A helical minibinder against a bacterial sterol carrier protein

The binder covered a largely helical surface of its target, a bacterial sterol carrier protein, where methionines, leucines, valines and aromatic residues lay alongside polar and charged side chains. The 79-residue starting design laid its third helix across this surface, with further contacts from its first two helices and a loop. All structures and binding effects described here were computed, and none was measured.

Target sequence: MDCRTLFTEMATRFDGTAAGDWQAVFLFLIDGSNGGEFVLRIGGGVCEVTEGRTDDATTTITTSDETWLGIVDGSVNPMTAFMTGKVKVAGNMGDVMKLQDPSLFRRD

Starting binder sequence: SNEGELSQEETEEKVDEALEEAEEKLKKSKNKEEKEKIYEELGERIQEYLDQYKDKDGLFIMAIRILLKMYVLKKKFDN

Predicted complex (target, then binder):
Amino acid sequence: MDCRTLFTEMATRFDGTAAGDWQAVFLFLIDGSNGGEFVLRIGGGVCEVTEGRTDDATTTITTSDETWLGIVDGSVNPMTAFMTGKVKVAGNMGDVMKLQDPSLFRRD
Amino acid sequence: SNEGELSQEETEEKVDEALEEAEEKLKKSKNKEEKEKIYEELGERIQEYLDQYKDKDGLFIMAIRILLKMYVLKKKFDN
Repeated sequence: MDCRTLFTEMATRFDGTAAGDWQAVFLFLIDGSNGGEFVLRIGGGVCEVTEGRTDDATTTITTSDETWLGIVDGSVNPMTAFMTGKVKVAGNMGDVMKLQDPSLFRRD
Repeated sequence: SNEGELSQEETEEKVDEALEEAEEKLKKSKNKEEKEKIYEELGERIQEYLDQYKDKDGLFIMAIRILLKMYVLKKKFDN
């Protein structure tokens, strides 16, 4: 699964009812030829994914395509990647805490 | 096999238990080396749960949420 498809699937599974009136902007910077720059924009009970950079992100996640796709397919331990600096997170702790809420994304 | 599959709810429950136990150990830890070992053990437990997660198409969402939980936990105890 490529990065664009991953973020599109994430947005498809978004549960706007669980999100309520929460608004947030997450920027994912995934370096490498299989990566990209992705914005998850949450507001009005929806999650929209666009490609490109933005200046209004409250949280930025930075990593390599190899690390990101490895976390996604289970071949890279996400804790090890984070602890060794292969994934960097910078941002609003409130938004980070809300995005980790299991109720925000439904399984189809 | 039936035994190696976890639902979203089961996985969240196991992850939350592991995080709670790790947090208690981190409160008692005295130095960076003890904290690093606690994080390593936590990561191994979580990997076992991810390996058993039955919704393979949704695994990336679960992994992302776990990554963010790790960020929050590390920020609490990072010296």

Each variant was made from the current lead, initially the starting design, and compared with it. All mutations were in the binder.

1. Ile61Arg, in the third helix, was predicted to bind far more weakly, and the starting design remained the current lead. The isoleucine had rested against the target's Met10, Arg13 and Phe105. The variant could not be placed reliably on the target, so the explanation is an inference: arginine probably brought a positive charge into a mostly nonpolar spot already bordered by an arginine.

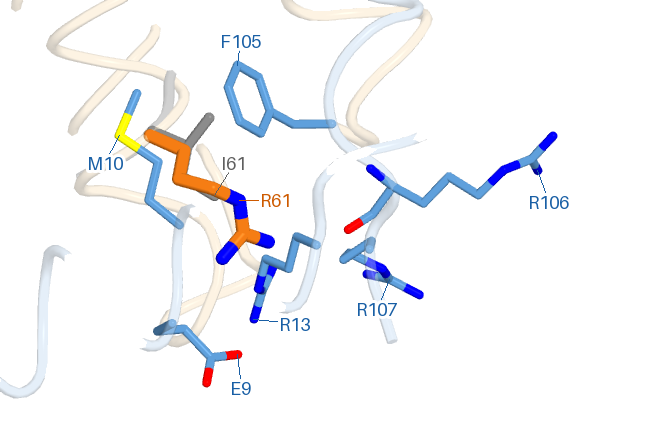
Ile61Arg laid onto the earlier design's pose near target Met10, Arg13 and Phe105, with the old side chain gray, the new one orange and target residues blue. These views use one predicted model apiece and draw its polar contacts as dashes; the discussion ignores those that don't recur across predictions.

2. With Ala63Val, also in the third helix, predicted binding became tighter, and this variant became the current lead. Alanine had only grazed the target's Ile71 and Pro78, whereas valine packed against its Trp68, Ile71 and Val72, probably filling spare nonpolar space. The second helix adjusted too: binder Gln47 gained a hydrogen bond to the backbone of target Val76, and Glu40 replaced Gly43 as the backbone partner of target Asn77.

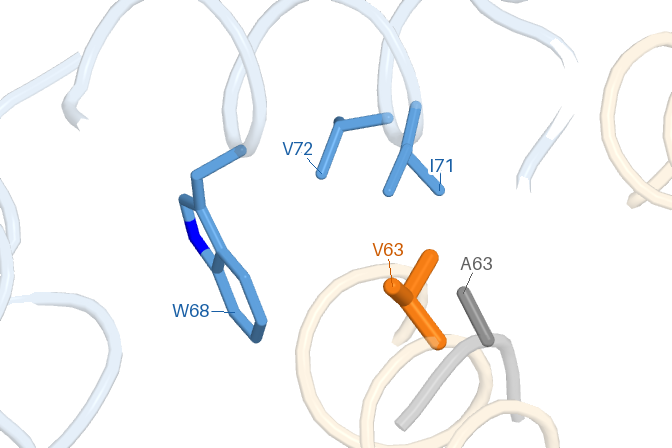
Ala63Val with target Trp68, Ile71 and Val72.

3. Asp57Lys, near the start of the third helix, left predicted binding about the same and was not kept. Both side chains merely brushed the target's Glu9 and Arg13, which may be why reversing the charge mattered so little.

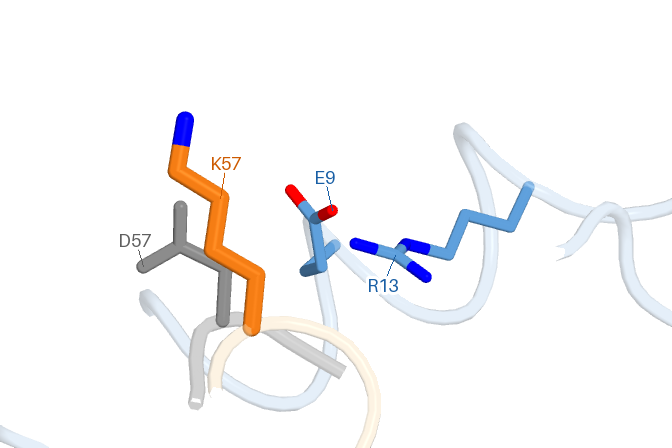
Asp57Lys with target Glu9 and Arg13.

4. Glu40Met, in the second helix, made no real difference to predicted binding, so the current lead stood. The hydrogen bond to target Asn77 survived, as expected for one made through the binder's backbone. Methionine added a contact with target Met83, but this brought no evident benefit.

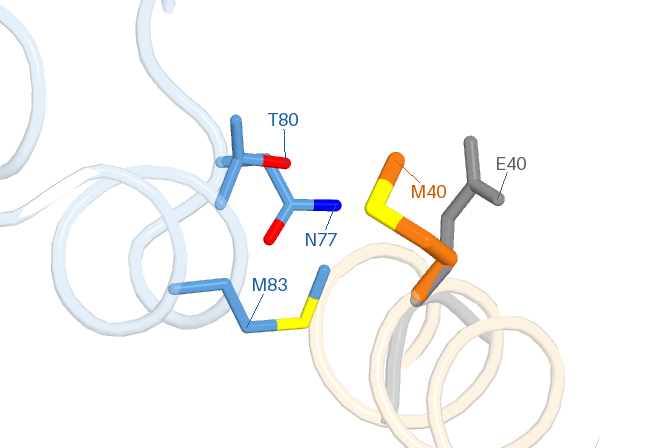
Glu40Met with target Asn77, Thr80 and Met83.

5. The Leu68Val variant was predicted to bind more weakly and was set aside. Leucine had reached from the third helix to the target's Val89, Val96, Leu99 and Gln100, and the shorter valine no longer met Val89. Binder Val63 also lost target Trp68, although binder Tyr71 gained a hydrogen bond to the backbone of target Val89. Valine probably filled this hollow less well, and its branching close to the backbone is also less favorable in a helix.

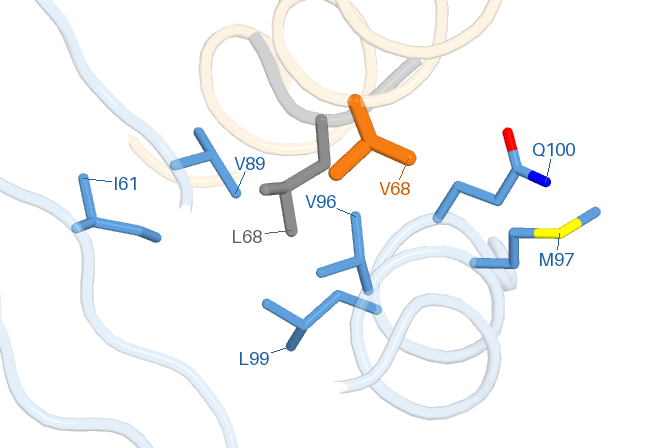
Leu68Val with target Val89, Val96, Leu99 and Gln100.

6. Together, Asp55Glu and Asp57Asn weakened predicted binding, and neither was carried forward. Asp55, in the loop before the third helix, had formed a salt bridge with target Arg13. The longer glutamate lost it and only skimmed the target's Arg107 and Asp108, while position 57 remained at the fringe. Binder Val63 again lost target Trp68. The broken salt bridge was a plausible cause, but neither mutation was tested alone.

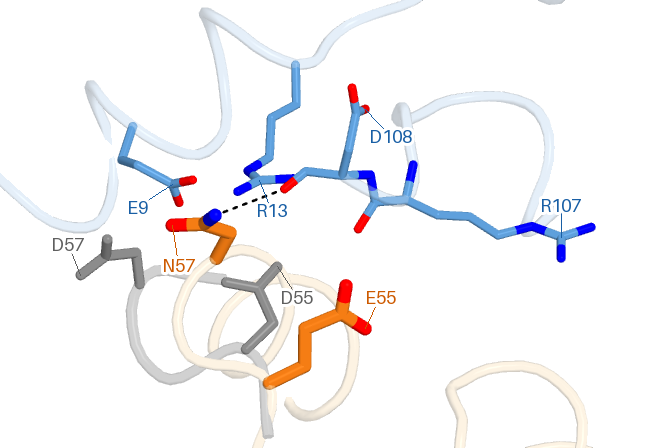
Asp55Glu and Asp57Asn with target Glu9, Arg13, Arg107 and Asp108.

7. Phe60Ile, in the third helix, was predicted to bind about as tightly as the current lead and was not adopted. Phenylalanine had contacted the target's Leu6, Phe7 and Trp68; isoleucine kept Leu6 and Trp68 but gave up Phe7. An aromatic ring therefore seemed dispensable here, with a smaller nonpolar side chain serving as well.

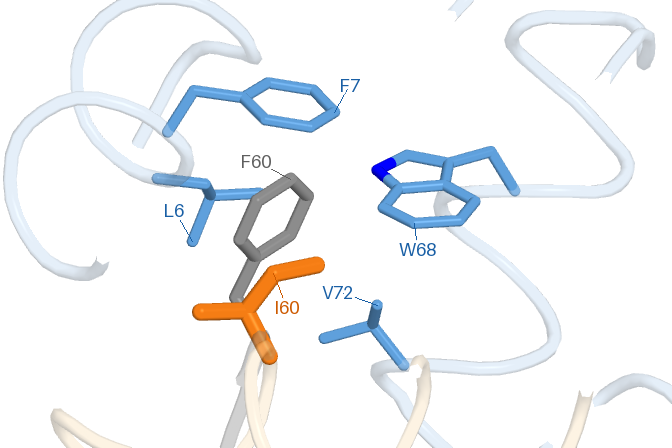
Phe60Ile with target Leu6, Phe7, Trp68 and Val72.

8. A variant combining Leu68Lys and Met70Leu was predicted to bind much more weakly and was dropped. In the current lead, Leu68 occupied the hollow by target Val89, Val96 and Leu99, and Met70 lay against target Pro78, Met79 and Phe82. No dependable binding arrangement emerged for the variant. Burying a lysine would be costly, making it the likelier cause, though the change at position 70 could have contributed.

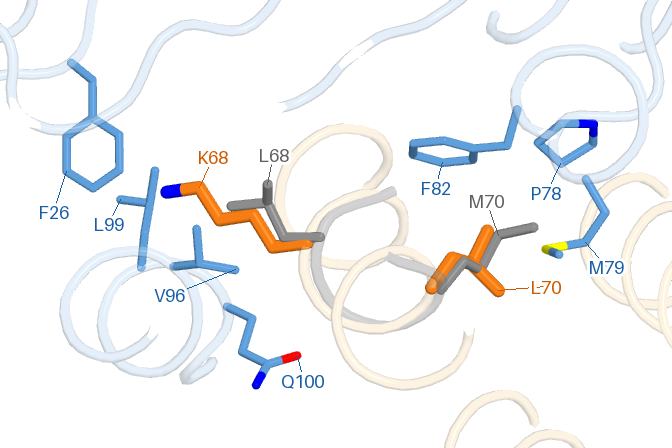
Leu68Lys and Met70Leu laid onto the earlier design's pose, with target Pro78, Met79, Phe82, Val96, Leu99 and Gln100.

9. Asp57Lys paired with Phe60Met was predicted to bind more tightly, and both mutations entered the current lead. Lys57 now packed against target Glu9. Met60 kept the target's Leu6 and Trp68 and exchanged Phe7 for Val72, while binder Val63 lost target Trp68. Since Asp57Lys alone had changed little, the flexible methionine probably mattered, perhaps by fitting this nonpolar patch better, although the gain may have required both mutations.

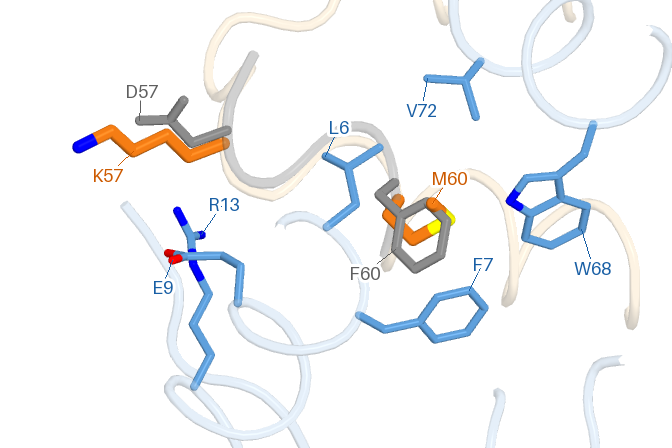
Asp57Lys and Phe60Met with target Leu6, Phe7, Glu9, Arg13, Trp68 and Val72.

10. Predicted binding was essentially unchanged by Tyr71Phe, late in the third helix, and tyrosine was retained. Phenylalanine preserved the contacts with the target's Phe82, Val89 and Val96 and added Met93. The tyrosine hydroxyl apparently contributed little in this background.

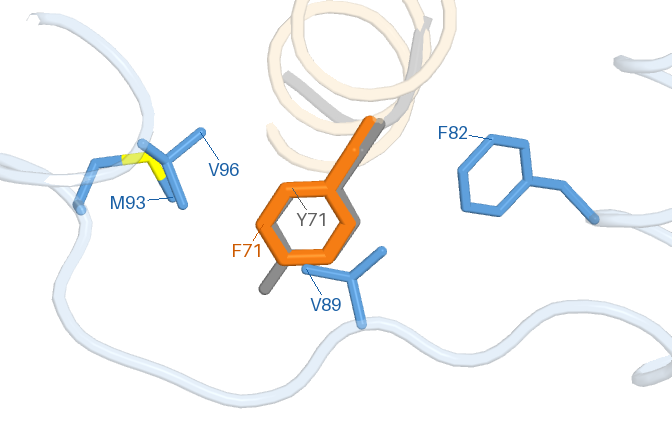
Tyr71Phe with target Phe82, Val89, Met93 and Val96.

11. Glu36Ser, in the second helix, gave weaker predicted binding and was discarded. Glutamate had lain against target Met83, whereas serine made no lasting contact with the target, and a new contact between binder Lys74 and target Phe82 did not compensate. Glutamate's methylene groups may have helped cover Met83, and serine is also a poorer helix former.

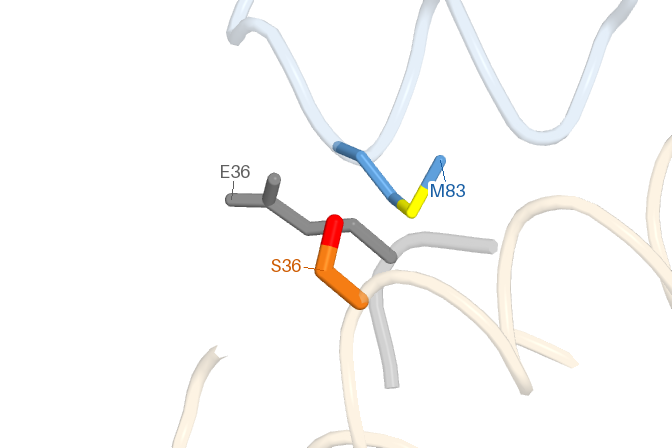
Glu36Ser with target Met83.

12. The variant carrying Glu44Thr and Leu68Thr was predicted to bind far more weakly, leaving the current lead in place. Position 44 hardly met target Asn77 before or after. Thr68 kept the target's Val96, Leu99 and Gln100 but, like valine, fell short of Val89. The second helix also lost the Glu36 contact with target Met83 and the Glu40 hydrogen bond to target Asn77. A short, polar residue in the nonpolar hollow was a likely cause, but the two mutations were not separated.

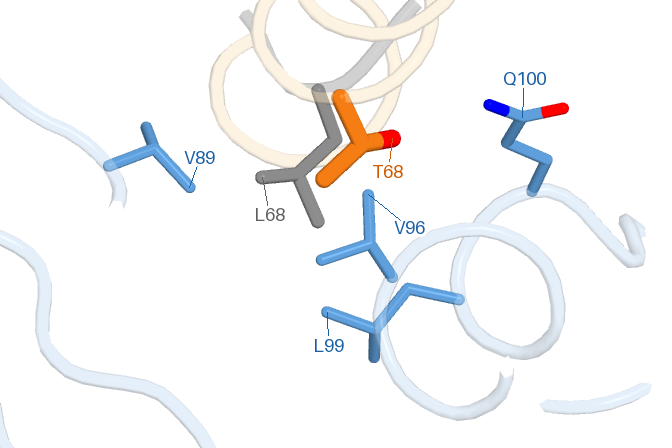
Leu68Thr with target Val89, Val96, Leu99 and Gln100.

13. Tyr71Trp neither tightened nor weakened predicted binding appreciably and was not taken forward. The larger ring kept the target's Phe82, Val89 and Val96 and reached Met93, while binder Leu68 lost its packing against target Leu99 and Gln100. Taken with the phenylalanine result, this suggested a site that accepted aromatic rings of different sizes without a clear preference.

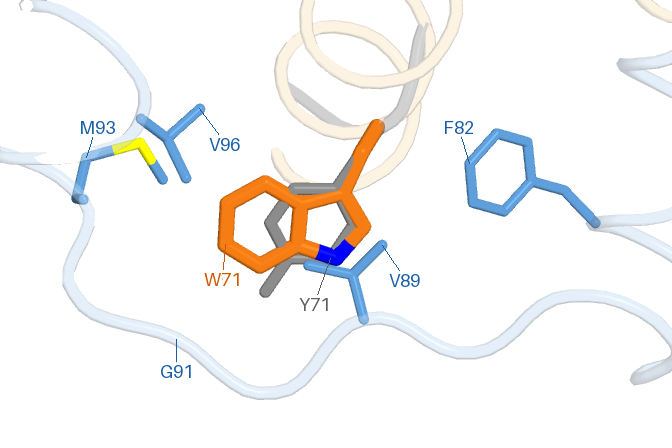
Tyr71Trp with target Phe82, Val89, Gly91, Met93 and Val96.

14. Ile64Phe, in the middle of the third helix, was predicted to bind more tightly and became the current lead. Isoleucine had touched the target's Met10, Phe28 and Trp68. Phenylalanine kept these and extended to the target's Leu6, Ile61 and Leu99, apparently filling more of a pocket lined by both helices and strands. Elsewhere, binder Gln8 gained a hydrogen bond to target Arg107, while binder Lys57 lost target Glu9 and binder Leu68 lost its backbone hydrogen bond to target Gln100.

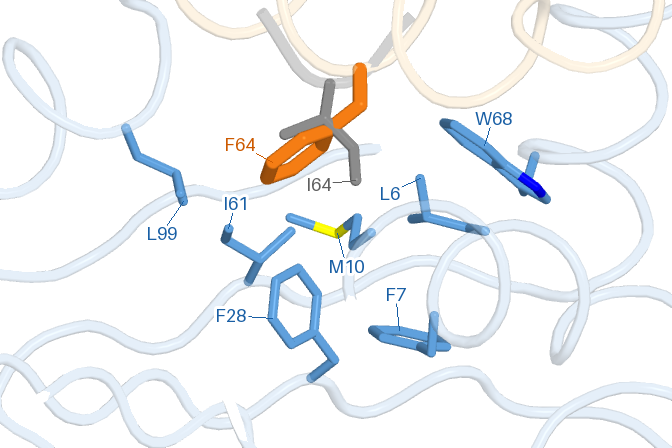
Ile64Phe with target Leu6, Met10, Phe28, Ile61, Trp68 and Leu99.

15. Phe64Arg sharply weakened predicted binding, so phenylalanine stayed. The ring had been surrounded by nonpolar target residues, including Met10, Phe28, Trp68 and Leu99, and the arginine variant gave no trustworthy complex. Size alone was evidently insufficient, probably because the pocket offered no acidic partner for a buried positive charge.

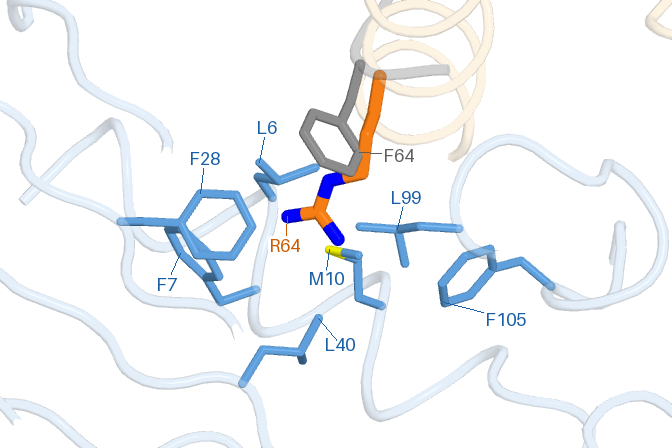
Phe64Arg laid onto the earlier design's pose, with target Leu6, Phe7, Met10, Phe28, Leu99 and Phe105.

16. Tighter binding was predicted for Glu12Asp, in the first helix, and it joined the current lead. Glutamate had packed against target Pro102, which the shorter aspartate only grazed. Binder Gln8 lost its hydrogen bond to target Arg107, and binder Leu67 lost target Pro78. These contact changes did not explain the improvement.

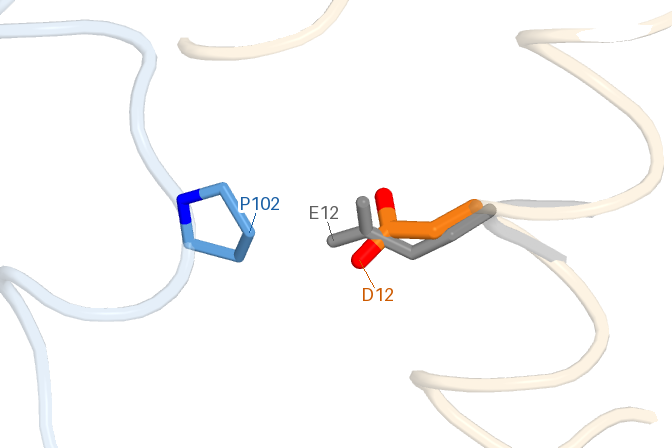
Glu12Asp with target Pro102.

The best design carried Glu12Asp, Asp57Lys, Phe60Met, Ala63Val and Ile64Phe. It was predicted to bind far more tightly than the starting design, with a confidently modelled interface.

Final binder sequence: SNEGELSQEETDEKVDEALEEAEEKLKKSKNKEEKEKIYEELGERIQEYLDQYKDKKGLMIMVFRILLKMYVLKKKFDN

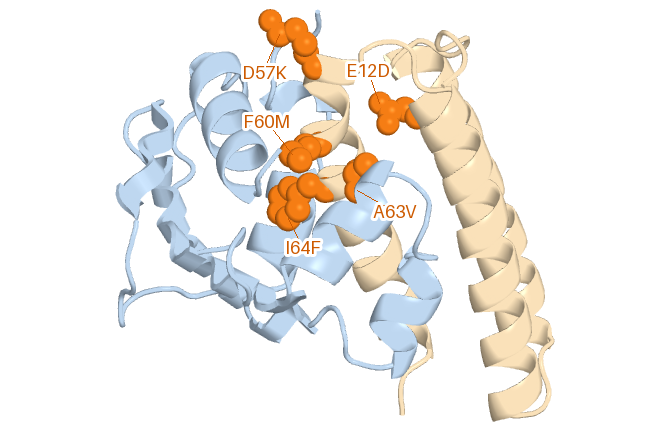
The final complex, with the target pale blue, the binder pale orange and side chains that differ from the start shown as orange spheres.

For this target, the predictions favored a continuous nonpolar face on the binder's third helix. At its center, position 64 did best with phenylalanine in the pocket around target Phe28 and Trp68. Valine outperformed alanine at 63, isoleucine suited 61, and leucine was the best residue tried at 68, facing target Val96 and Leu99. Position 60 accepted several nonpolar side chains, with methionine favored in the company of Lys57, and position 71 accepted tyrosine, phenylalanine or tryptophan.

Around that face, the predictions favored keeping binder Glu36 against target Met83 and, less certainly, binder Asp55 paired with target Arg13. Aspartate was preferred at binder position 12 for reasons that remained unclear, while positions 40 and 57 tolerated the single mutations tried. The changes to avoid were arginine at binder position 61 or 64, serine at 36, and a shorter side chain at 68, where polar or charged residues were also suspect, though tested only alongside other mutations.